# A nanobody against an archaeal PD-(D/E)XK domain

An arginine sits on a target loop just past the end of a helix, where both the framework and CDR2 of our starting nanobody meet it. The target is a PD-(D/E)XK endonuclease-like domain-containing protein from unclassified Theionarchaea, possibly one domain of a longer chain. Every structure and every shift in binding here is computed, not measured.

The target: MRMEKTFYHGIPYTFLFDEKKIKESENHHKGKFLTYSQNLLETRLPDGFSHPPRASRMRFPRLKCYEIDHPLREFAQYAHRVSLEGSRHERMETFLMLSDRASVAVEVPVWMTPKESQLFDSNLTGHIDLVRLTDKIEIWDYKPYASREIFACCQVYWYCRMLSTRLRIDIDEFRCGFFDAYNVYVIEPEYVPFQKTLKDYF

The starting nanobody: QVQLQESGGGLVQPGGSLRLSCAASGSIPNILNVGWYRQVPGKERELVATISVIREATFADSARGRFTISRGNAKNTVYLQMNNLKPEDTAVYYCWSDSVEQFRGETWGQGTQVTVSS

Folding the sequences together gives this model.
Amino acid sequence: MRMEKTFYHGIPYTFLFDEKKIKESENHHKGKFLTYSQNLLETRLPDGFSHPPRASRMRFPRLKCYEIDHPLREFAQYAHRVSLEGSRHERMETFLMLSDRASVAVEVPVWMTPKESQLFDSNLTGHIDLVRLTDKIEIWDYKPYASREIFACCQVYWYCRMLSTRLRIDIDEFRCGFFDAYNVYVIEPEYVPFQKTLKDYF
Amino acid sequence: QVQLQESGGGLVQPGGSLRLSCAASGSIPNILNVGWYRQVPGKERELVATISVIREATFADSARGRFTISRGNAKNTVYLQMNNLKPEDTAVYYCWSDSVEQFRGETWGQGTQVTVSS
């Protein structure tokens, strides 16, 4: 069953997840993700989703990205052949939720409080474009010109940190990246110490 | 509307094989993910296998290694090849699909009985 809730932060973000696909996943952490998703239907998001800091605006840390073969490239190529309504992102997300068995949720709200991040004076927030459940919890951002992106690895790193925090799951259980119809890039999600360099990033 | 019709069920001895077919009719371009579920009386329907429009397959643990799934050339027919069948594979097998139309979720076939016994 597909469940949805629209959150408004200047513009609408429609969180959508598929309970059936989550329950049918072989991922060991599916229960935590399902519970998180179900709770979001009844939860008011923390303050700060309309204000910095946001993951989509992050420019640090600088991380290496690696191009890989991944089914998302082929799915993204096929999405161009299907007439769907909505924005470019909405059409891609809808297509994946319908066509990709592993794609279980889109526009997933995530956050870290100041206590959790120990870097920011206010909540760090974001909406993950796509979550897939495989042997890993996969976090994906759709970037139509992925090979030209400079900061997408930063964005997905923070999505990983935030979802890892919300679910209380070690970041080594995640695979994170960004994609389009031509390329798929991943990062190695690991803890990056920031204490000496925080001010250098702002 | 998409309609699904299964065929190929029947009685087979343990260790035997069956091939199930599912024919889809109606809005063919709207069939992006298809597969098979099965149901034993008194239990919920459980996943067996799915195959996407890019022919990427998924399998439940109980099926992995013994079953294969494929789409026909026109992508409107789905096949489940079941090998090395066991008595615990006895169930009604349902063809299933997701559809682009109205983002409405699932379509189910009528089911075909598979019985594995001596």
């Amino acid at each position: 069953m597909r469940m949805e809730k629209t959150f408004y932060h200047g513009i609408p973000y429609t969180f959508l997840f598929d309970e059936k696909k989550i329950k049918e996943s072989e991922n060991h952490h599916k229960g935590k993700f399902l519970t998180y998703s179900q709770n979001l239907l009844e939860t008011r998001l923390p303050d700060g989703f309309s204000h910095p800091p946001r993951a989509s605006r992050m420019r640090f840390p600088r991380l290496k990205c690696y191009e890989i073969d991944h089914p998302l490239r082929e799915f993204a190529q096929y999405a161009h052949r299907v007439s769907l309504e909505g924005s470019r992102h909405e059409r891609m997300e809808t297509f994946l939720m319908l066509s990709d068995r592993a794609s279980v949720a889109v526009e997933v709200p995530v956050w870290m409080t100041p206590k959790e991040s120990q870097l920011f004076d206010s909540n760090l927030t974001g909406h993950i474009d796509l979550v897939r459940l495989t042997d890993k919890i996969e976090i994906w951002d759709y970037k139509p010109y992925a090979s030209r992106e400079i900061f997408a690895c930063c964005q997905v790193y923070w999505y990983c940190r935030m979802l890892s925090t919300r679910l209380r799951i070690d970041i080594d259980e995640f695979r994170c990246g960004f994609f389009d119809a031509y390329n798929v890039y991943v990062i190695e999600p690991e803890y990056v110490p920031f204490q000496k360099t925080l001010k250098d990033y702002f | 509307q998409v309609q699904l019709q299964e065929s190929g069920g029947g009685l087979v001895q343990p260790g035997g094989s069956l091939r199930l077919s599912c024919a889809a009719s109606g809005s063919i371009p709207n069939i992006l993910n298809v597969g098979w579920y099965r149901q034993v009386p008194g239990k919920e329907r459980e996943l067996v296998a799915t195959i996407s429009v890019i022919r990427e397959a998924t399998f439940a643990d109980s099926a992995r290694g013994r079953f294969t799934i494929s789409r026909g050339n026109a992508k409107n027919t789905v096949y489940l090849q079941m090998n090395n069948l066991k008595p615990e594979d006895t169930a009604v097998y349902y063809c299933w699909s997701d559809s682009v139309e109205q983002f409405r979720g699932e379509t189910w076939g009528q089911g075909t009985q598979v019985t594995v016994s001596s």

Numbering runs sequentially along each chain, without an antibody scheme. All changes are to the binder, and each round is compared with the current lead, initially the starting design.

## The CDR3 and CDR2 loops

Is predicted binding preserved, improved or reduced following p.Arg104Phe? Reduced, so the starting design stays. Neither side chain at this CDR3 position holds a steady contact with the target. Elsewhere, the binder's Val100 gains the target's Val82, while its Thr58 loses the target's Arg101. These shifts offer no clear explanation.

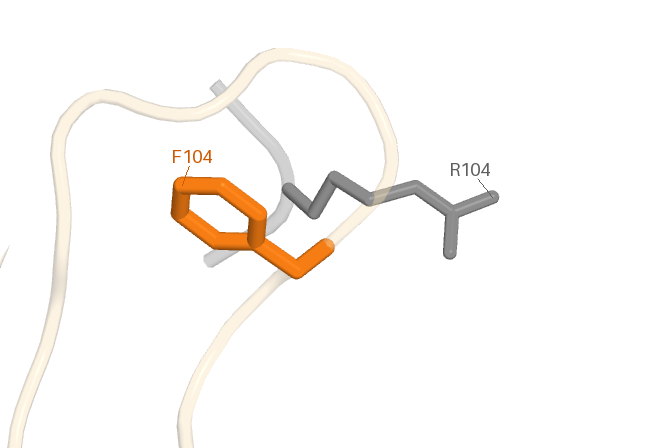
In p.Arg104Phe, with the old binder laid onto the new pose, the old side chain is gray and the new one orange, and no target residue (blue in close-ups) is near enough to draw. Throughout, dashed lines are the polar contacts of just the one model drawn; a bond that most other predictions lack is treated as absent in the text.

Assume p.Val53Tyr is introduced. Is binding predicted to drop? Yes, sharply. In CDR2, Val53 rests against Tyr78 on a target helix. With tyrosine, no reliable complex emerges, so there are no new contacts to inspect. Perhaps the spot suits only a compact, nonpolar side chain.

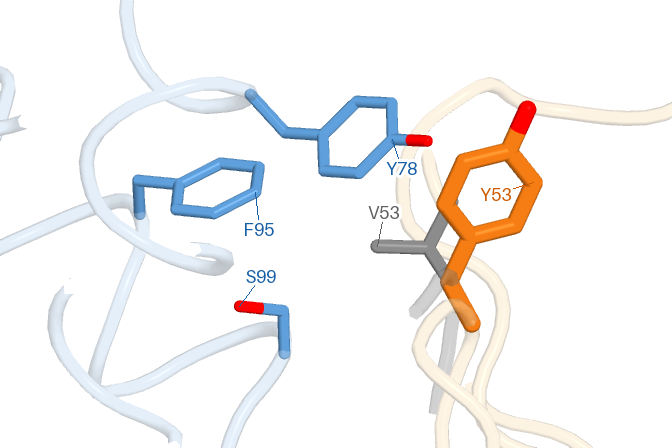
The change p.Val53Tyr is shown with the target's Tyr78, Phe95 and Ser99.

## Around the target's Ser99 and Arg101

True or false: p.Asn33Leu weakens predicted binding. False, it strengthens it, and this variant becomes the current lead. Asn33 in CDR1 touches the target's Ser99. Leucine keeps that contact and also reaches the target's Arg101, although the binder's Val100 lets go of the target's Leu98. Arginine has a hydrocarbon stem beneath its charged tip, which may make it a good neighbour for leucine.

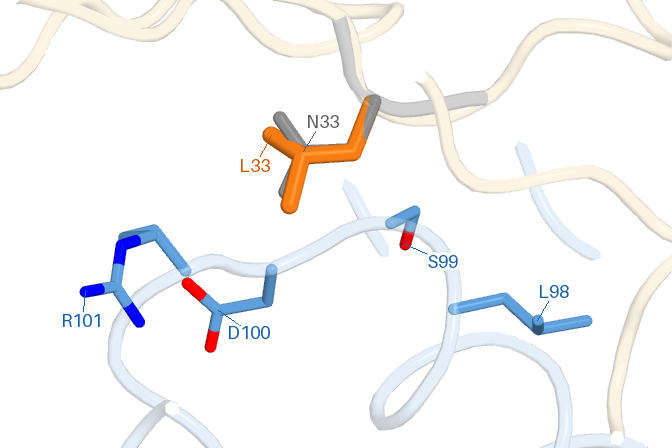
The change p.Asn33Leu appears beside target residues Leu98, Ser99, Asp100 and Arg101.

What consequence does p.Thr58Asn have for predicted binding? Essentially none, and threonine stays. Both small polar residues lie against the target's Arg101, suggesting that this CDR2 contact does not depend on their exact shape.

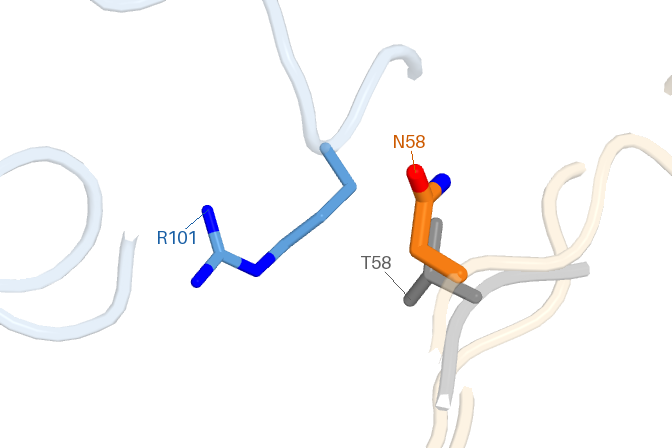
The change p.Thr58Asn is drawn with the target's Arg101.

Is modelled binding better after p.Leu33Thr, or not? It is worse. Threonine still touches the target's Arg101 and now hydrogen-bonds to the backbone of its Ser99. But CDR1 rearranges: the binder's Asn30 and Ile31 gain contacts, while its Leu32 loses the target's Phe95, Leu98 and Ser99. The new contacts apparently fail to repay that lost packing.

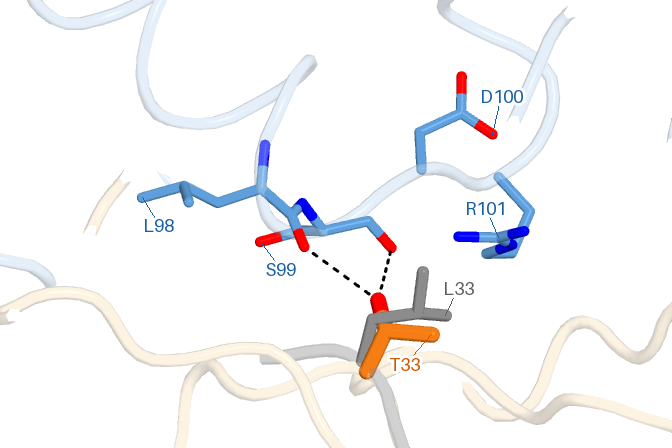
Target residues Leu98 through Arg101 accompany p.Leu33Thr.

Does p.Leu33Ala preserve, improve or reduce predicted binding? It reduces it greatly. Alanine keeps the target's Ser99 but no longer reaches its Arg101. A lone methyl group probably leaves too much of leucine's space empty.

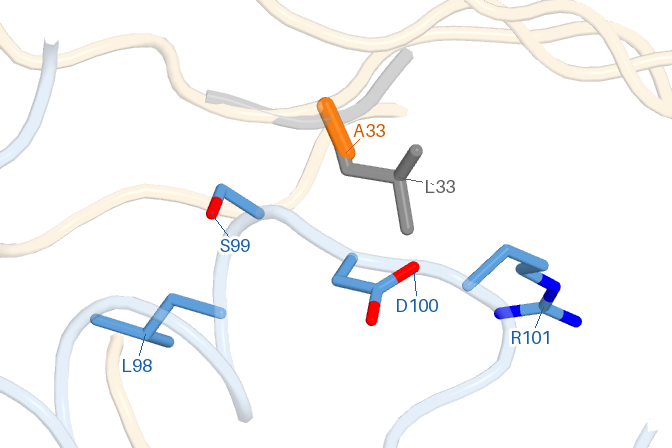
The change p.Leu33Ala is shown near the target's Leu98, Ser99, Asp100 and Arg101.

Suppose we make p.Leu32Gly. Is binding expected to fall? Yes, a long way. Leu32 in CDR1 nestles against the target's Phe95, Leu98 and Ser99, whereas glycine only grazes the last two. The binder's Leu33 gains a backbone hydrogen bond to the target's Leu98, but its Phe103 loses the target's Arg2 and Leu16. Removing the side chain likely both uncovers a hydrophobic patch and loosens the loop.

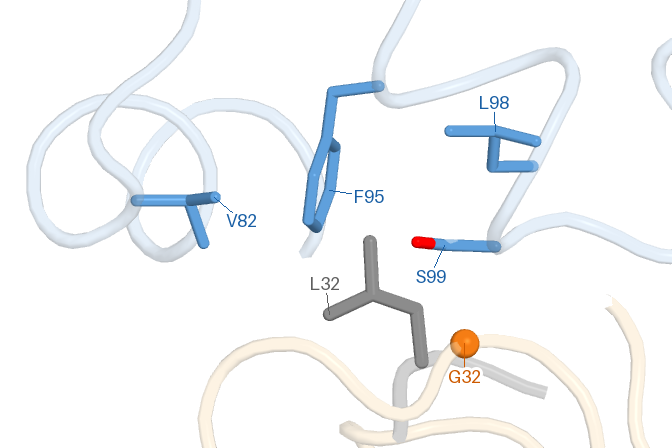
The change p.Leu32Gly appears with the target's Val82, Phe95, Leu98 and Ser99.

True or false: p.Leu33Tyr makes a weaker binder in the prediction. True, much weaker. Tyrosine keeps both of leucine's target partners, Ser99 and Arg101, and even hydrogen-bonds to the arginine. Meanwhile the binder's Glu106 loses its salt bridge to the target's Lys20, and its Trp96 settles against that lysine. The local contacts do not explain the drop, though the ring may be bulky enough to disturb the wider fit. Leucine stays.

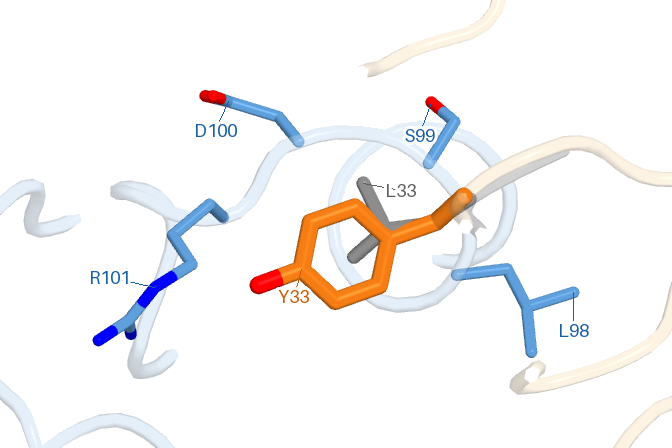
The change p.Leu33Tyr is drawn beside target residues Leu98 through Arg101.

## Facing the target's Arg2 and the helix around Phe75

What does p.Asp98Phe do to predicted binding? It weakens it severely. The binder's Asp98, in CDR3, forms a salt bridge with the target's Arg2 and touches its Leu98. The phenylalanine variant has no dependable modelled pose. Losing the charge is a plausible cause, perhaps compounded by added bulk.

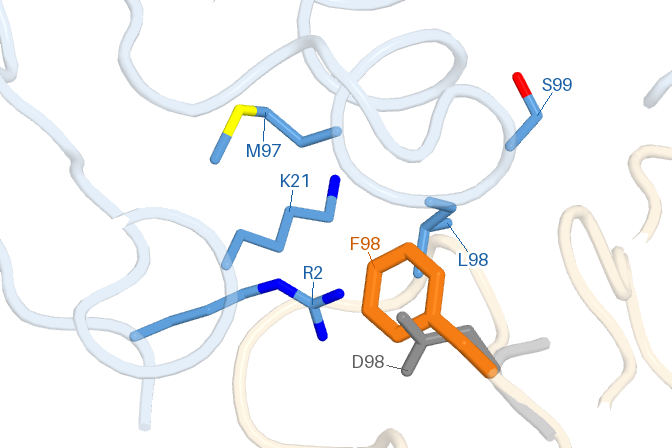
The p.Asp98Phe variant is laid onto the earlier design's pose, with the target's Arg2, Lys21, Met97, Leu98 and Ser99.

Is computed binding better after p.Val53Gln, or not? It is far worse. Replacing the valine that meets the target's Tyr78 again leaves no trustworthy arrangement of the two proteins. Glutamine and tyrosine are both longer than valine and both have polar tips, so we cannot separate size from polarity.

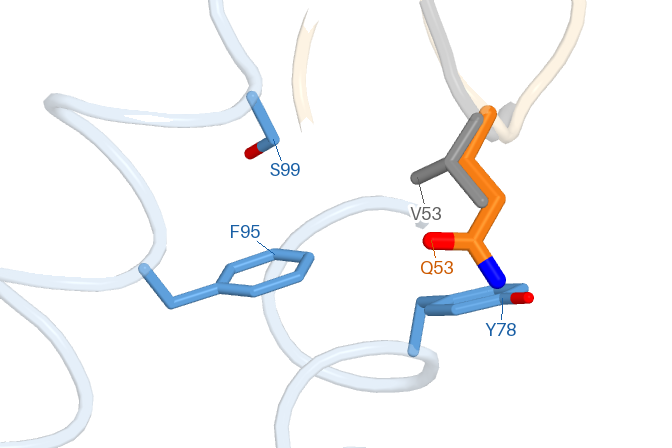
The p.Val53Gln variant is laid onto the earlier design's pose, with the target's Tyr78, Phe95 and Ser99.

Is predicted binding preserved, improved or reduced following p.Glu56Tyr/p.Arg104Phe? Improved, and both changes enter the current lead. Glu56 in CDR2 touches the target's Pro71 but sits near the like charge of its Asp100. Tyrosine removes that pairing, keeps Pro71 and adds the target's Phe75. The binder's Phe104 meets the target's Arg2, where Arg104 had no steady partner, and its Asp61 gains a backbone hydrogen bond to the target's Glu26.

It is tempting to credit the tyrosine, since p.Arg104Phe alone lowered predicted binding. But that round lacked the binder's Leu33, and the tyrosine is never tried alone, so the gain belongs to the pair.

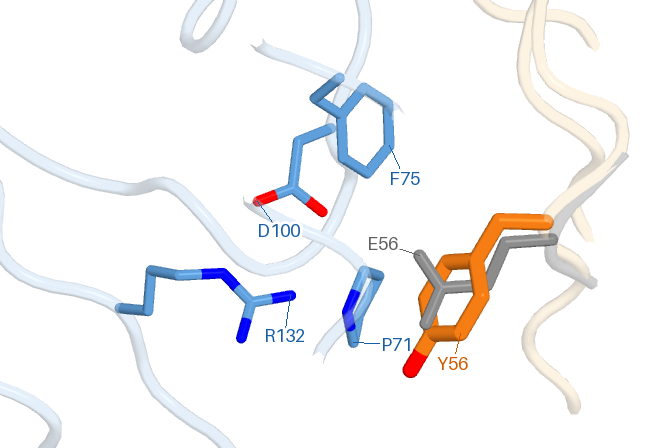
The change p.Glu56Tyr is shown with the target's Pro71, Phe75, Asp100 and Arg132.

## CDR3 along the target's Lys20, Arg2 and Leu98

Assume p.Asp98Thr is introduced. Is binding predicted to drop? Yes, so aspartate stays. Threonine trades the salt bridge with the target's Arg2 for a hydrogen bond to the backbone of its Leu98. Some packing is gained elsewhere, and the binder's Tyr37 loses its hydrogen bond to the target's Arg101. Since a small neutral residue falls short as well as a large one, the negative charge probably matters.

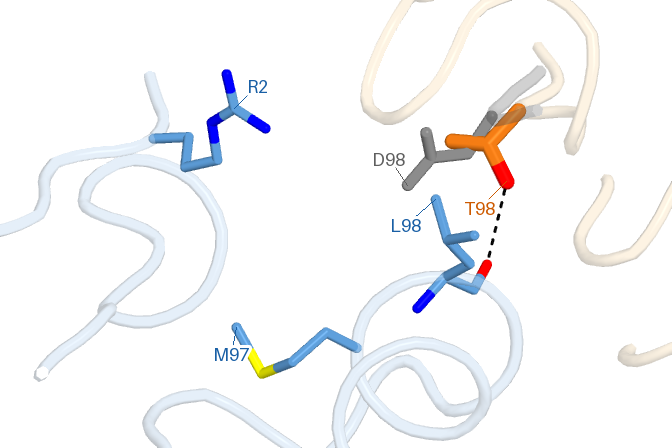
The change p.Asp98Thr appears with the target's Arg2, Met97 and Leu98.

True or false: p.Trp96Gln weakens modelled binding. False, it barely shifts, and tryptophan is retained. Trp96 in CDR3 only brushes the target's Lys20 and Arg101. Glutamine hydrogen-bonds to Lys20, but the binder's Glu106 loses its salt bridge there, and its Tyr37 loses the bond to Arg101. With a little new packing elsewhere, gains and losses seem to cancel.

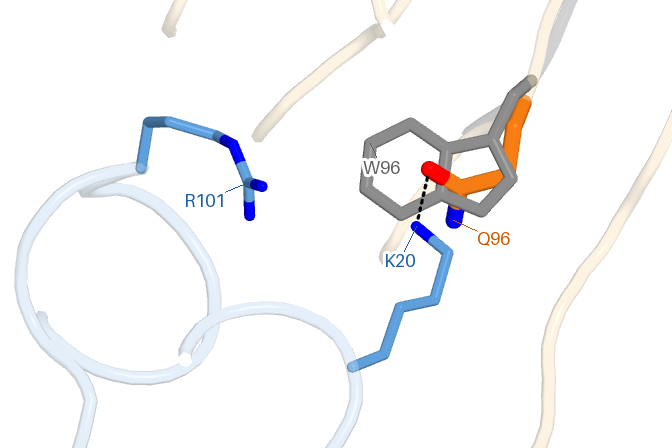
The change p.Trp96Gln is drawn with the target's Lys20 and Arg101.

What consequence does p.Phe103Val have for predicted binding? It becomes stronger, giving a new current lead. Phe103 in CDR3 lies against the target's Arg2, Leu16, Thr94 and Leu98, with a backbone hydrogen bond to Arg2. Valine merely skims Leu98.

How could giving up so much help? In the new complex, the binder's Phe104 covers the target's Arg2, Thr94, Met97 and Leu98, and its Asn30 gains a hydrogen bond to the target's Tyr78. Shrinking one residue may let its neighbour fit the patch better.

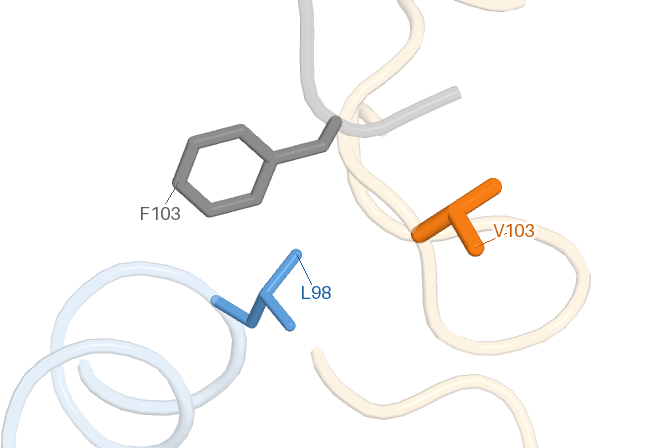
The change p.Phe103Val is shown with the target's Leu98, the old binder laid onto the new pose.

Is predicted binding better after p.Phe104Ile, or not? It is worse, so phenylalanine stays. Isoleucine gives up the ring's hold on the target's Thr94, Met97 and Leu98 and only just reaches its Arg2. The binder's Asn30 and Ser99 also lose hydrogen bonds, and its Gln102 leaves the target's Val82. Isoleucine is hydrophobic too, so the ring's breadth likely counts, at least with valine next door.

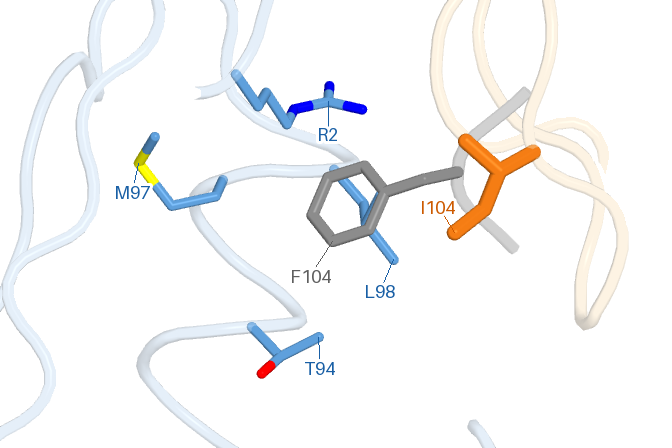
The change p.Phe104Ile appears with the target's Arg2, Thr94, Met97 and Leu98.

## What this target asks of a binder

The best design overall carries p.Asn33Leu/p.Glu56Tyr/p.Phe103Val/p.Arg104Phe. It is predicted to bind far better than the start, with a confidently modelled interface.

Its sequence: QVQLQESGGGLVQPGGSLRLSCAASGSIPNILLVGWYRQVPGKERELVATISVIRYATFADSARGRFTISRGNAKNTVYLQMNNLKPEDTAVYYCWSDSVEQVFGETWGQGTQVTVSS

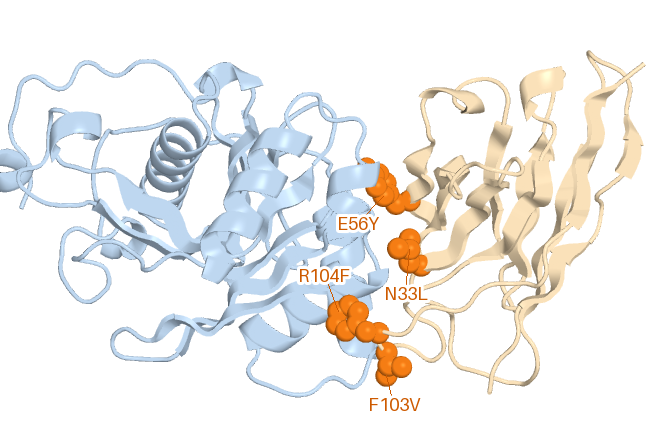
The whole final complex shows the target in pale blue and the binder in pale orange, with side chains that differ from the start as orange spheres.

The predictions favor nonpolar side chains of well-matched size. In CDR1, that means Leu32 against the target's Phe95 and Leu98, and Leu33 against its Ser99 and Arg101. In CDR2, they favor compact Val53 beside the target's Tyr78, and support Tyr56 against its Pro71 and Phe75, though only as part of a paired change. In CDR3, they favor a small residue at 103 beside an aromatic ring at 104, with acidic Asp98 facing the target's Arg2.

The binder's Tyr37, Ile54 and Glu106 also make contacts but are never varied, while its positions 58 and 96 each tolerate the one substitute tried. The predictions argue against stripping the side chain from binder position 32, shrinking 33 or making it aromatic, putting long polar-tipped residues at 53, neutralizing 98, and trading well-fitted packing for an extra hydrogen bond.